Student: The target is a CARD domain-containing protein from teleost fish, possibly just one domain of it: MSDISESIKDAVISVLPSVPEETLTLLVETILHQGVESKDDLQYIREQEIAEVIRPIQCRKLLNAWK

The starting binder is a nanobody, numbered sequentially along its chain: QVQLVESGGGPVEAGGSLRLSCAASGRTFDIKVVAWFRQAPGKEREFLSVLLMKPGIESIADSVKGRFTMSRDPAKITVYLQMNGLKPEDTAVYYCAALTVPPDGSFWDENNYDDWGQGTQVTVSS

How does it sit?

Tutor: All structures and binding effects here are computed, not measured. In the binder's CDR2, L52 and S59 rest on target L26, I57 lies against target E29, T30 and H33, and K54 makes a backbone hydrogen bond to target E52, which CDR1's K32 also touches. In CDR3, P102 covers target E52 through R55, F107 meets target T23, L26 and V53, and S106 and W108 contact target E22.

Student: Each trial mutates the best binder so far, the reference. S106 hydrogen-bonds to target E22. Would S106->D change binding?

Tutor: Yes, predicted binding is weaker, and no reliable pose emerges. Aspartate beside a glutamate may bring charge repulsion.

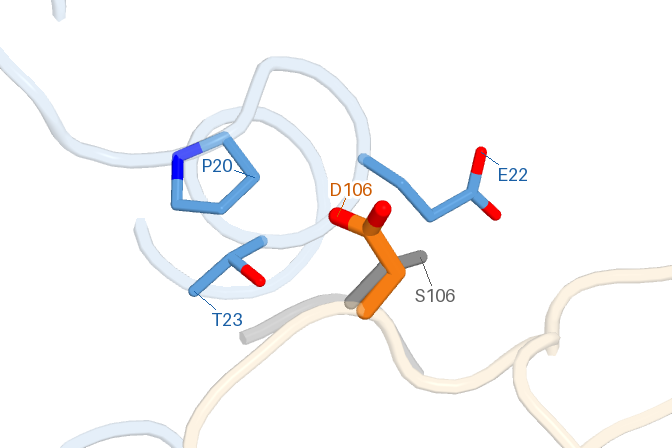
Binder S106->D near target P20, E22 and T23, with the old side chain gray, the new one orange and target residues blue. The close-ups each come from a single predicted structure, whose polar contacts are dashed; only those that persist from model to model count as bonds in the text.

Student: V33, in CDR1, only grazes target E52. Would V33->S be worth keeping?

Tutor: Yes, modelled binding improves, so it enters the reference. The serine has no consistent target contact, and binder F107 leaves target T23, so the contacts don't explain the gain.

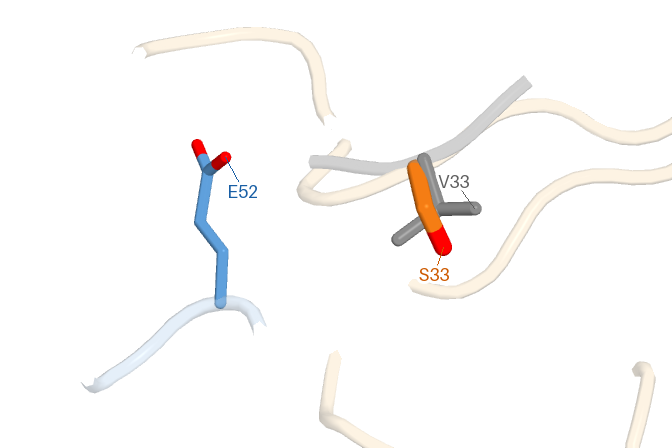
Binder V33->S with target E52.

Student: Binder L52 rests on target L26. Does L52->R improve binding?

Tutor: No, it is predicted to bind far worse, without a dependable pose. A charged group probably suits that leucine surface poorly, despite the glutamates nearby.

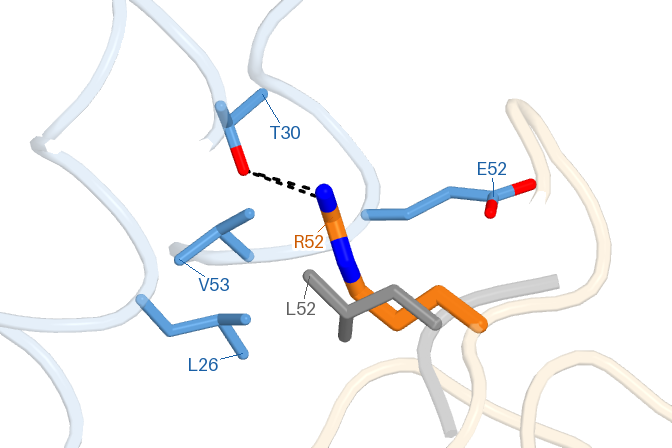
Binder L52->R with target L26, T30, E52 and V53.

Student: V50, in CDR2, just brushes target L26. Would V50->R make a difference?

Tutor: Yes, computed binding is much weaker, and the pose becomes uncertain. Again, a long, charged side chain may be hard to accommodate beside a hydrophobic patch.

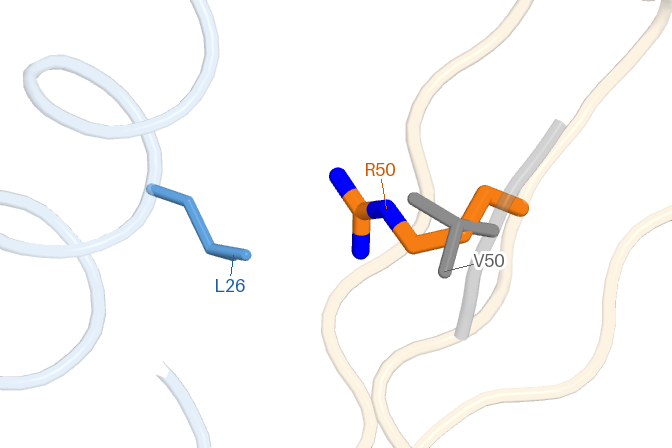
Binder V50->R with target L26.

Student: In CDR3, P103 skims target R55, while F107 lies on target L26 and V53. Is P103->E/F107->M worth adopting?

Tutor: No, predicted binding falls sharply, with no trustworthy pose. Losing the aromatic ring or the rigid proline could matter, but this trial can't separate them.

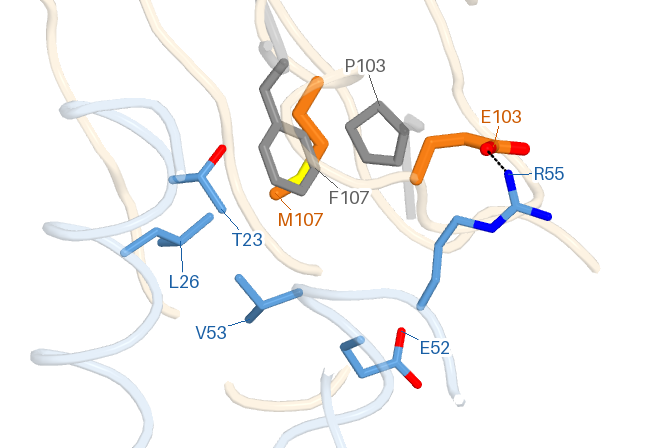
Binder P103->E/F107->M with target T23, L26, E52, V53 and R55.

Student: Back to V50 and its faint contact with target L26. Does V50->L help?

Tutor: Yes, modelled binding goes up, and the reference now carries S33 and L50. Leucine settles against target L26, plausibly because it reaches farther while staying nonpolar.

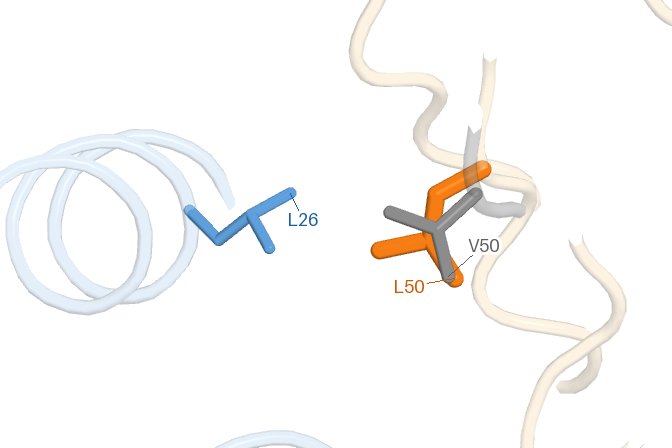
Binder V50->L with target L26.

Student: Binder P55 hardly touches target H33 and E52, and W108 leans on target E22. Would P55->L/W108->S alter binding?

Tutor: Yes, predicted binding is much stronger, and both join the reference. Binder L55 rests on target T30, and both it and binder M53 make backbone hydrogen bonds to target E52. S108 hydrogen-bonds to target E22 through side chain and backbone, and F107's backbone joins in. Binder L52 gains target V53, while F107 loses it and S59 leaves target L26.

Unlike proline, leucine has a backbone NH to donate, and serine offers glutamate a small polar partner. Either could explain the gain, so neither gets sole credit.

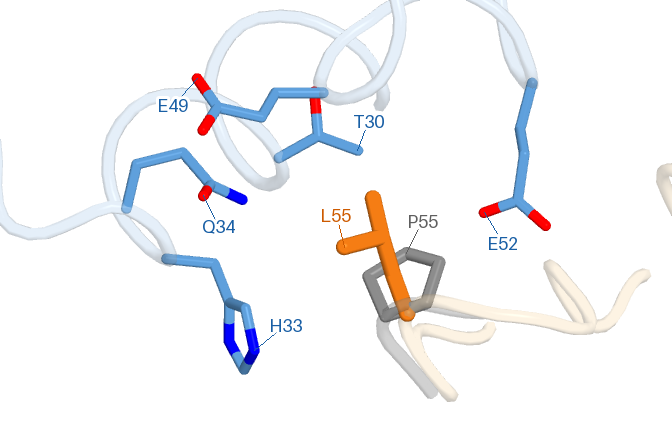
Binder P55->L with target T30, H33, Q34, E49 and E52.

Student: Binder K54 lies against target E52 and bonds to it through the backbone. Is K54->R worth keeping?

Tutor: Not especially; computed binding barely changes, so lysine stays. Arginine keeps those contacts and reaches target Q48, hydrogen-bonding to its backbone. The shared backbone bond may matter more than the extra reach.

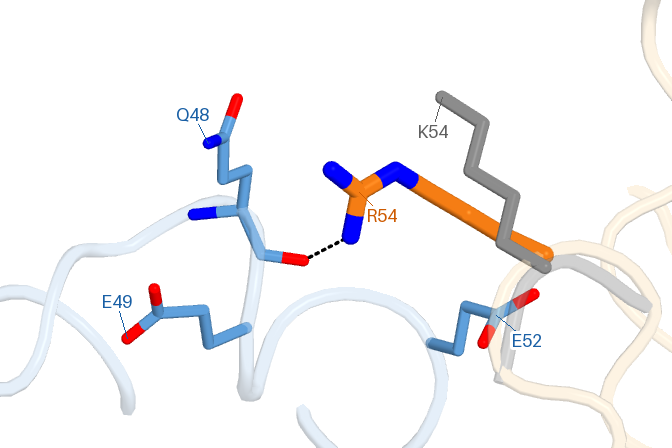
Binder K54->R with target Q48, E49 and E52.

Student: F107 now touches target E22 and L26, with a backbone bond to E22. Does F107->Y bind better?

Tutor: No, the prediction is far worse. Tyrosine still meets target L26 and hydrogen-bonds to the backbone of target V53, and binder D104 gains a salt bridge to target R55. But the backbone bonds from binder positions 107 and 108 to target E22 disappear. Accommodating the hydroxyl may pull the loop out of place.

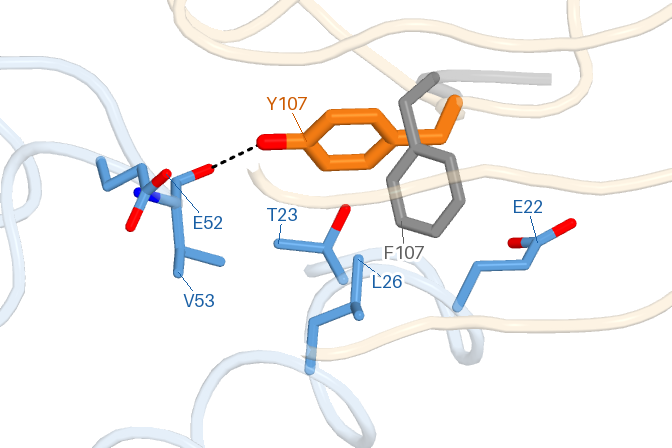
Binder F107->Y with target E22, T23, L26, E52 and V53.

Student: V101, in CDR3, grazes target R55, and S108 hydrogen-bonds to target E22. Would V101->N/S108->D change things?

Tutor: Yes, modelled binding weakens. N101 finds no steady partner, D108 puts negative charge beside target E22, and F107 loses its hold on that glutamate. Repulsion is a likely cause, though the mutations aren't tested separately.

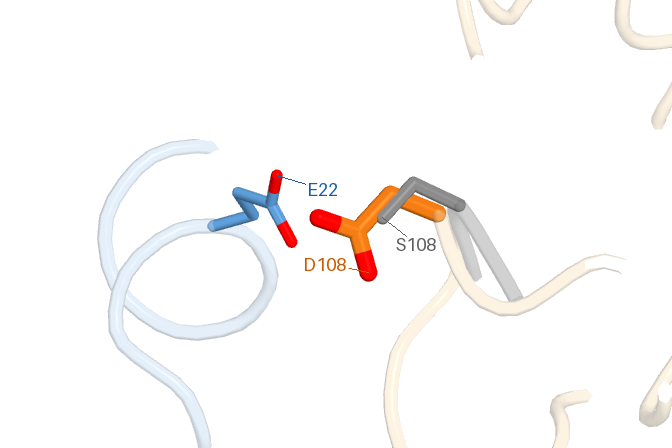
Binder S108->D with target E22.

Student: What about F107->S, replacing the ring that lies on target E22 and L26? Is that one to keep?

Tutor: No, predicted binding declines steeply, and no convincing pose remains. Serine could still offer a backbone bond, so the ring's hydrophobic bulk is probably what is missed.

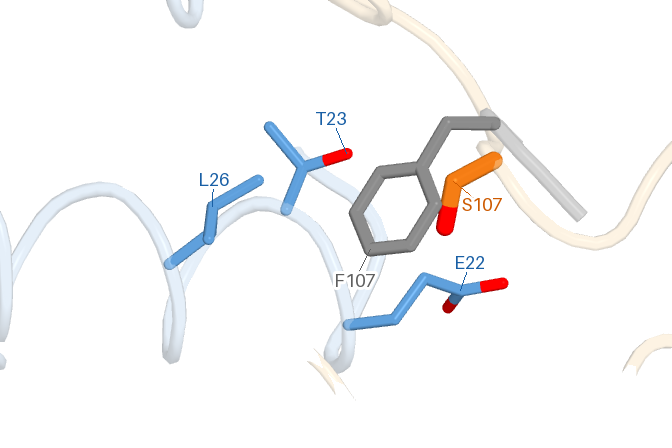
Binder F107->S with target E22, T23 and L26.

Student: V101 is still at the edge of target R55. Does V101->E strengthen binding?

Tutor: No, computed binding stays about the same, and valine remains. The glutamate only brushes the arginine, with no salt bridge. Opposite charges apparently need more than proximity.

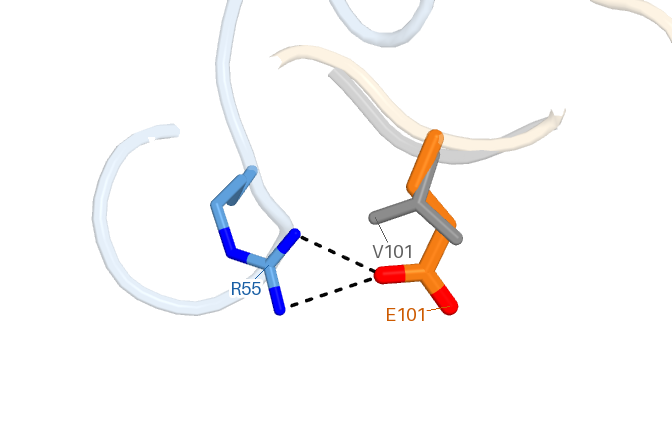
Binder V101->E with target R55.

Student: Binder L52 now contacts target L26, E52 and V53. Would L52->F bind any differently?

Tutor: Yes, more weakly in the model. Phenylalanine touches the same residues, while binder F107 shifts from target E22 toward V53. The larger ring may crowd a space that fits leucine.

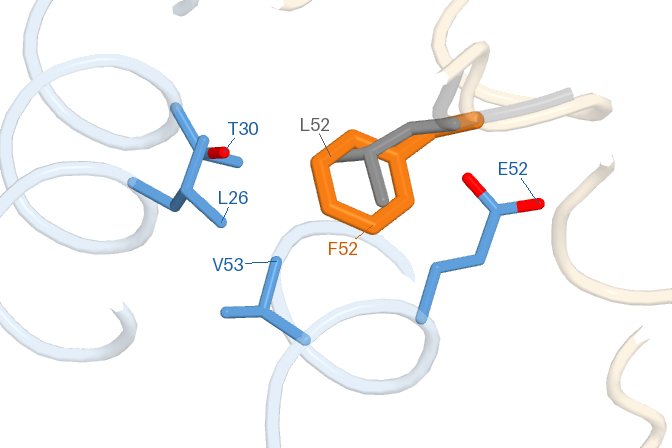
Binder L52->F with target L26, T30, E52 and V53.

Student: In the current reference, L50 only lightly touches target L26, and S106 hydrogen-bonds to target E22. Would L50->V/S106->D be worth adopting?

Tutor: No, predicted binding declines. V50 meets target L26, and D106 touches target P20 and hydrogen-bonds to target T23 and the E22 backbone. Yet binder L52 loses target V53, K32 loses target E52, and F107's backbone bond to target E22 goes. Valine at 50 and aspartate at 106 each fared worse earlier, so both may contribute.

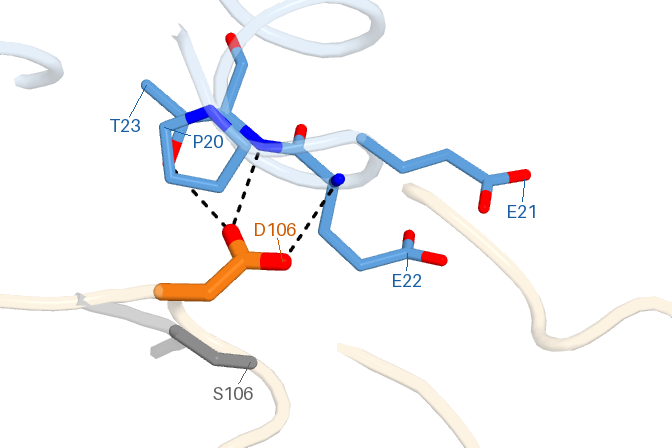
Binder S106->D with target P20, E21, E22 and T23.

Student: Does V101->I, at that marginal contact with target R55, improve binding?

Tutor: No, modelled binding is essentially unchanged, so it isn't kept. Isoleucine does rest on the arginine, but this contact seems too peripheral to matter.

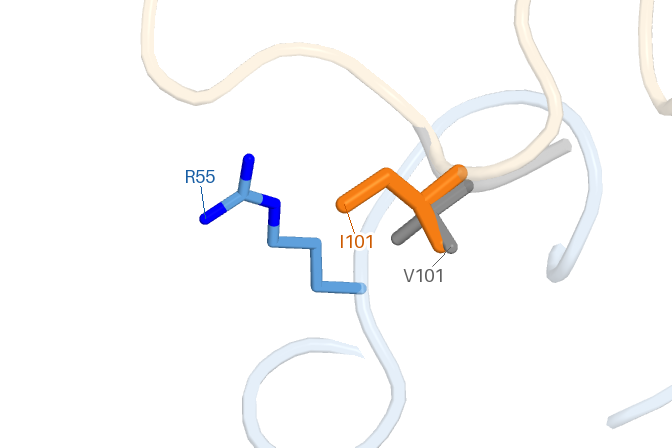
Binder V101->I with target R55.

Student: Binder L50 skims target L26, and binder K54 holds target E52. Would L50->V/K54->R shift binding?

Tutor: Yes, it is predicted to weaken. R54 forms a salt bridge with target E52 and bonds to the backbone of target E49, but binder M53 and L55 lose their backbone bonds to E52. Since K54->R alone was neutral, the shorter valine is the likelier cause, perhaps by supporting CDR2 less well.

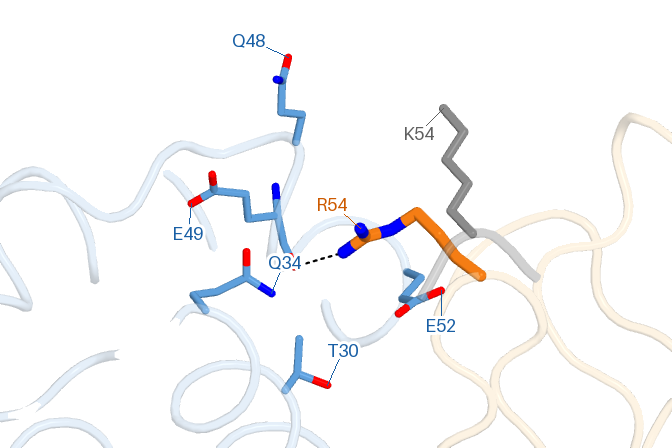
Binder K54->R with target T30, Q34, Q48, E49 and E52.

Student: L50 lies at the fringe of target L26, and binder E58 at the fringe of target E29. Is L50->H/E58->Y worth keeping?

Tutor: No, computed binding drops heavily, with no reliable pose. Polar histidine may be unwelcome at 50, as arginine appeared to be, but the tyrosine could also be responsible.

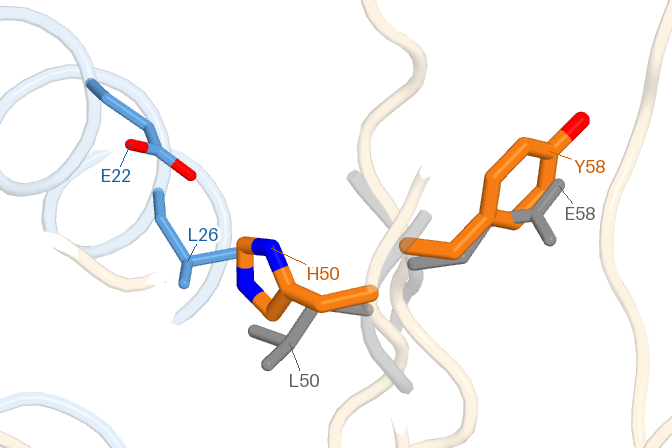
Binder L50->H/E58->Y with target E22 and L26.

Student: P103 makes only glancing contact with target R55. Does P103->D raise binding?

Tutor: No, the prediction is about level, and proline stays. Aspartate just brushes target V53 and R55, while binder G105 gains a backbone bond to target T23. This tolerance suggests that F107->M drove the earlier paired loss, although glutamate at 103 is never tested alone.

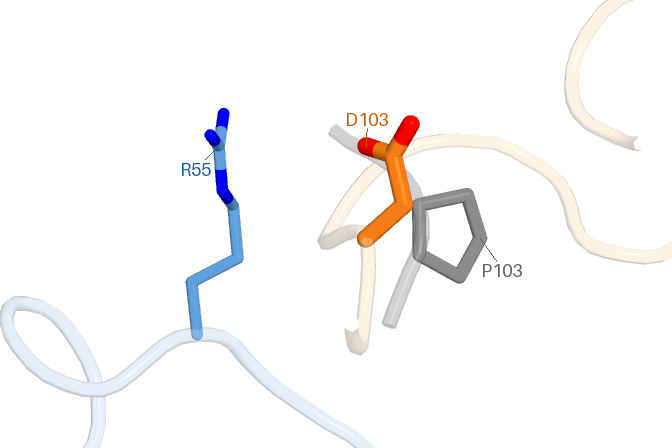
Binder P103->D with target R55.

Student: G105, in CDR3, barely reaches target P20 and T23. Would G105->V affect binding?

Tutor: Yes, modelled binding is weaker. Valine makes a backbone bond to target T23 and binder D104 pairs with target R55, but binder K32 leaves target E52. The loop may need glycine's flexibility. That salt bridge also appears in other weaker variants, so it is a poor sign of progress.

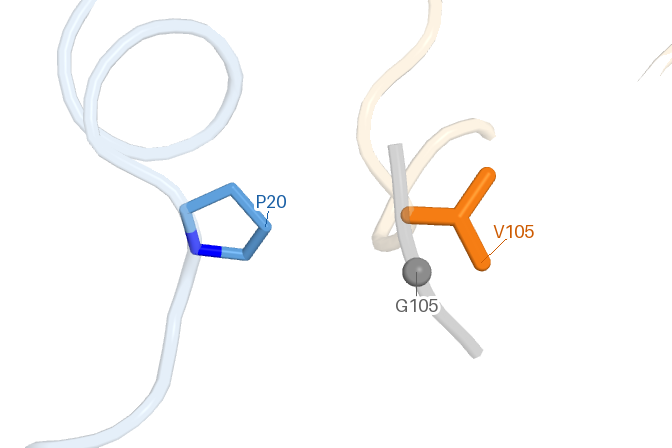
Binder G105->V with target P20.

Student: Which design is best overall?

Tutor: The one carrying V33->S/V50->L/P55->L/W108->S. It is predicted to bind far better than the start, with moderate confidence in the modelled interface.

Its sequence is: QVQLVESGGGPVEAGGSLRLSCAASGRTFDIKSVAWFRQAPGKEREFLSLLLMKLGIESIADSVKGRFTMSRDPAKITVYLQMNGLKPEDTAVYYCAALTVPPDGSFSDENNYDDWGQGTQVTVSS

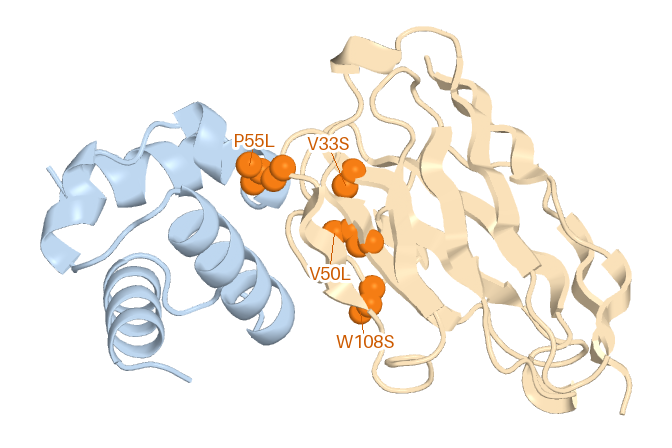
The whole final complex, with the target pale blue, the binder pale orange and side chains that differ from the start as orange spheres.

Student: So what does this target want from a binder?

Tutor: The predictions favor well-fitted nonpolar side chains around target L26 and V53: leucine at binder 50 and 52, and phenylalanine at 107. They favor backbone hydrogen bonds from binder 53 through 55 to target E52, with L55 and I57 against target T30, and P102 covering target E52 through R55. Near target E22, they favor small, neutral hydrogen-bonding partners, S106 and S108, with glycine retained at 105. Serine is preferred to valine at binder 33, for unclear reasons.

They argue against arginine near target L26, a larger ring at binder 52, replacing F107, and acidic side chains beside target E22. The changes tried singly at binder 54, 101 and 103 make little predicted difference, even when they add contacts.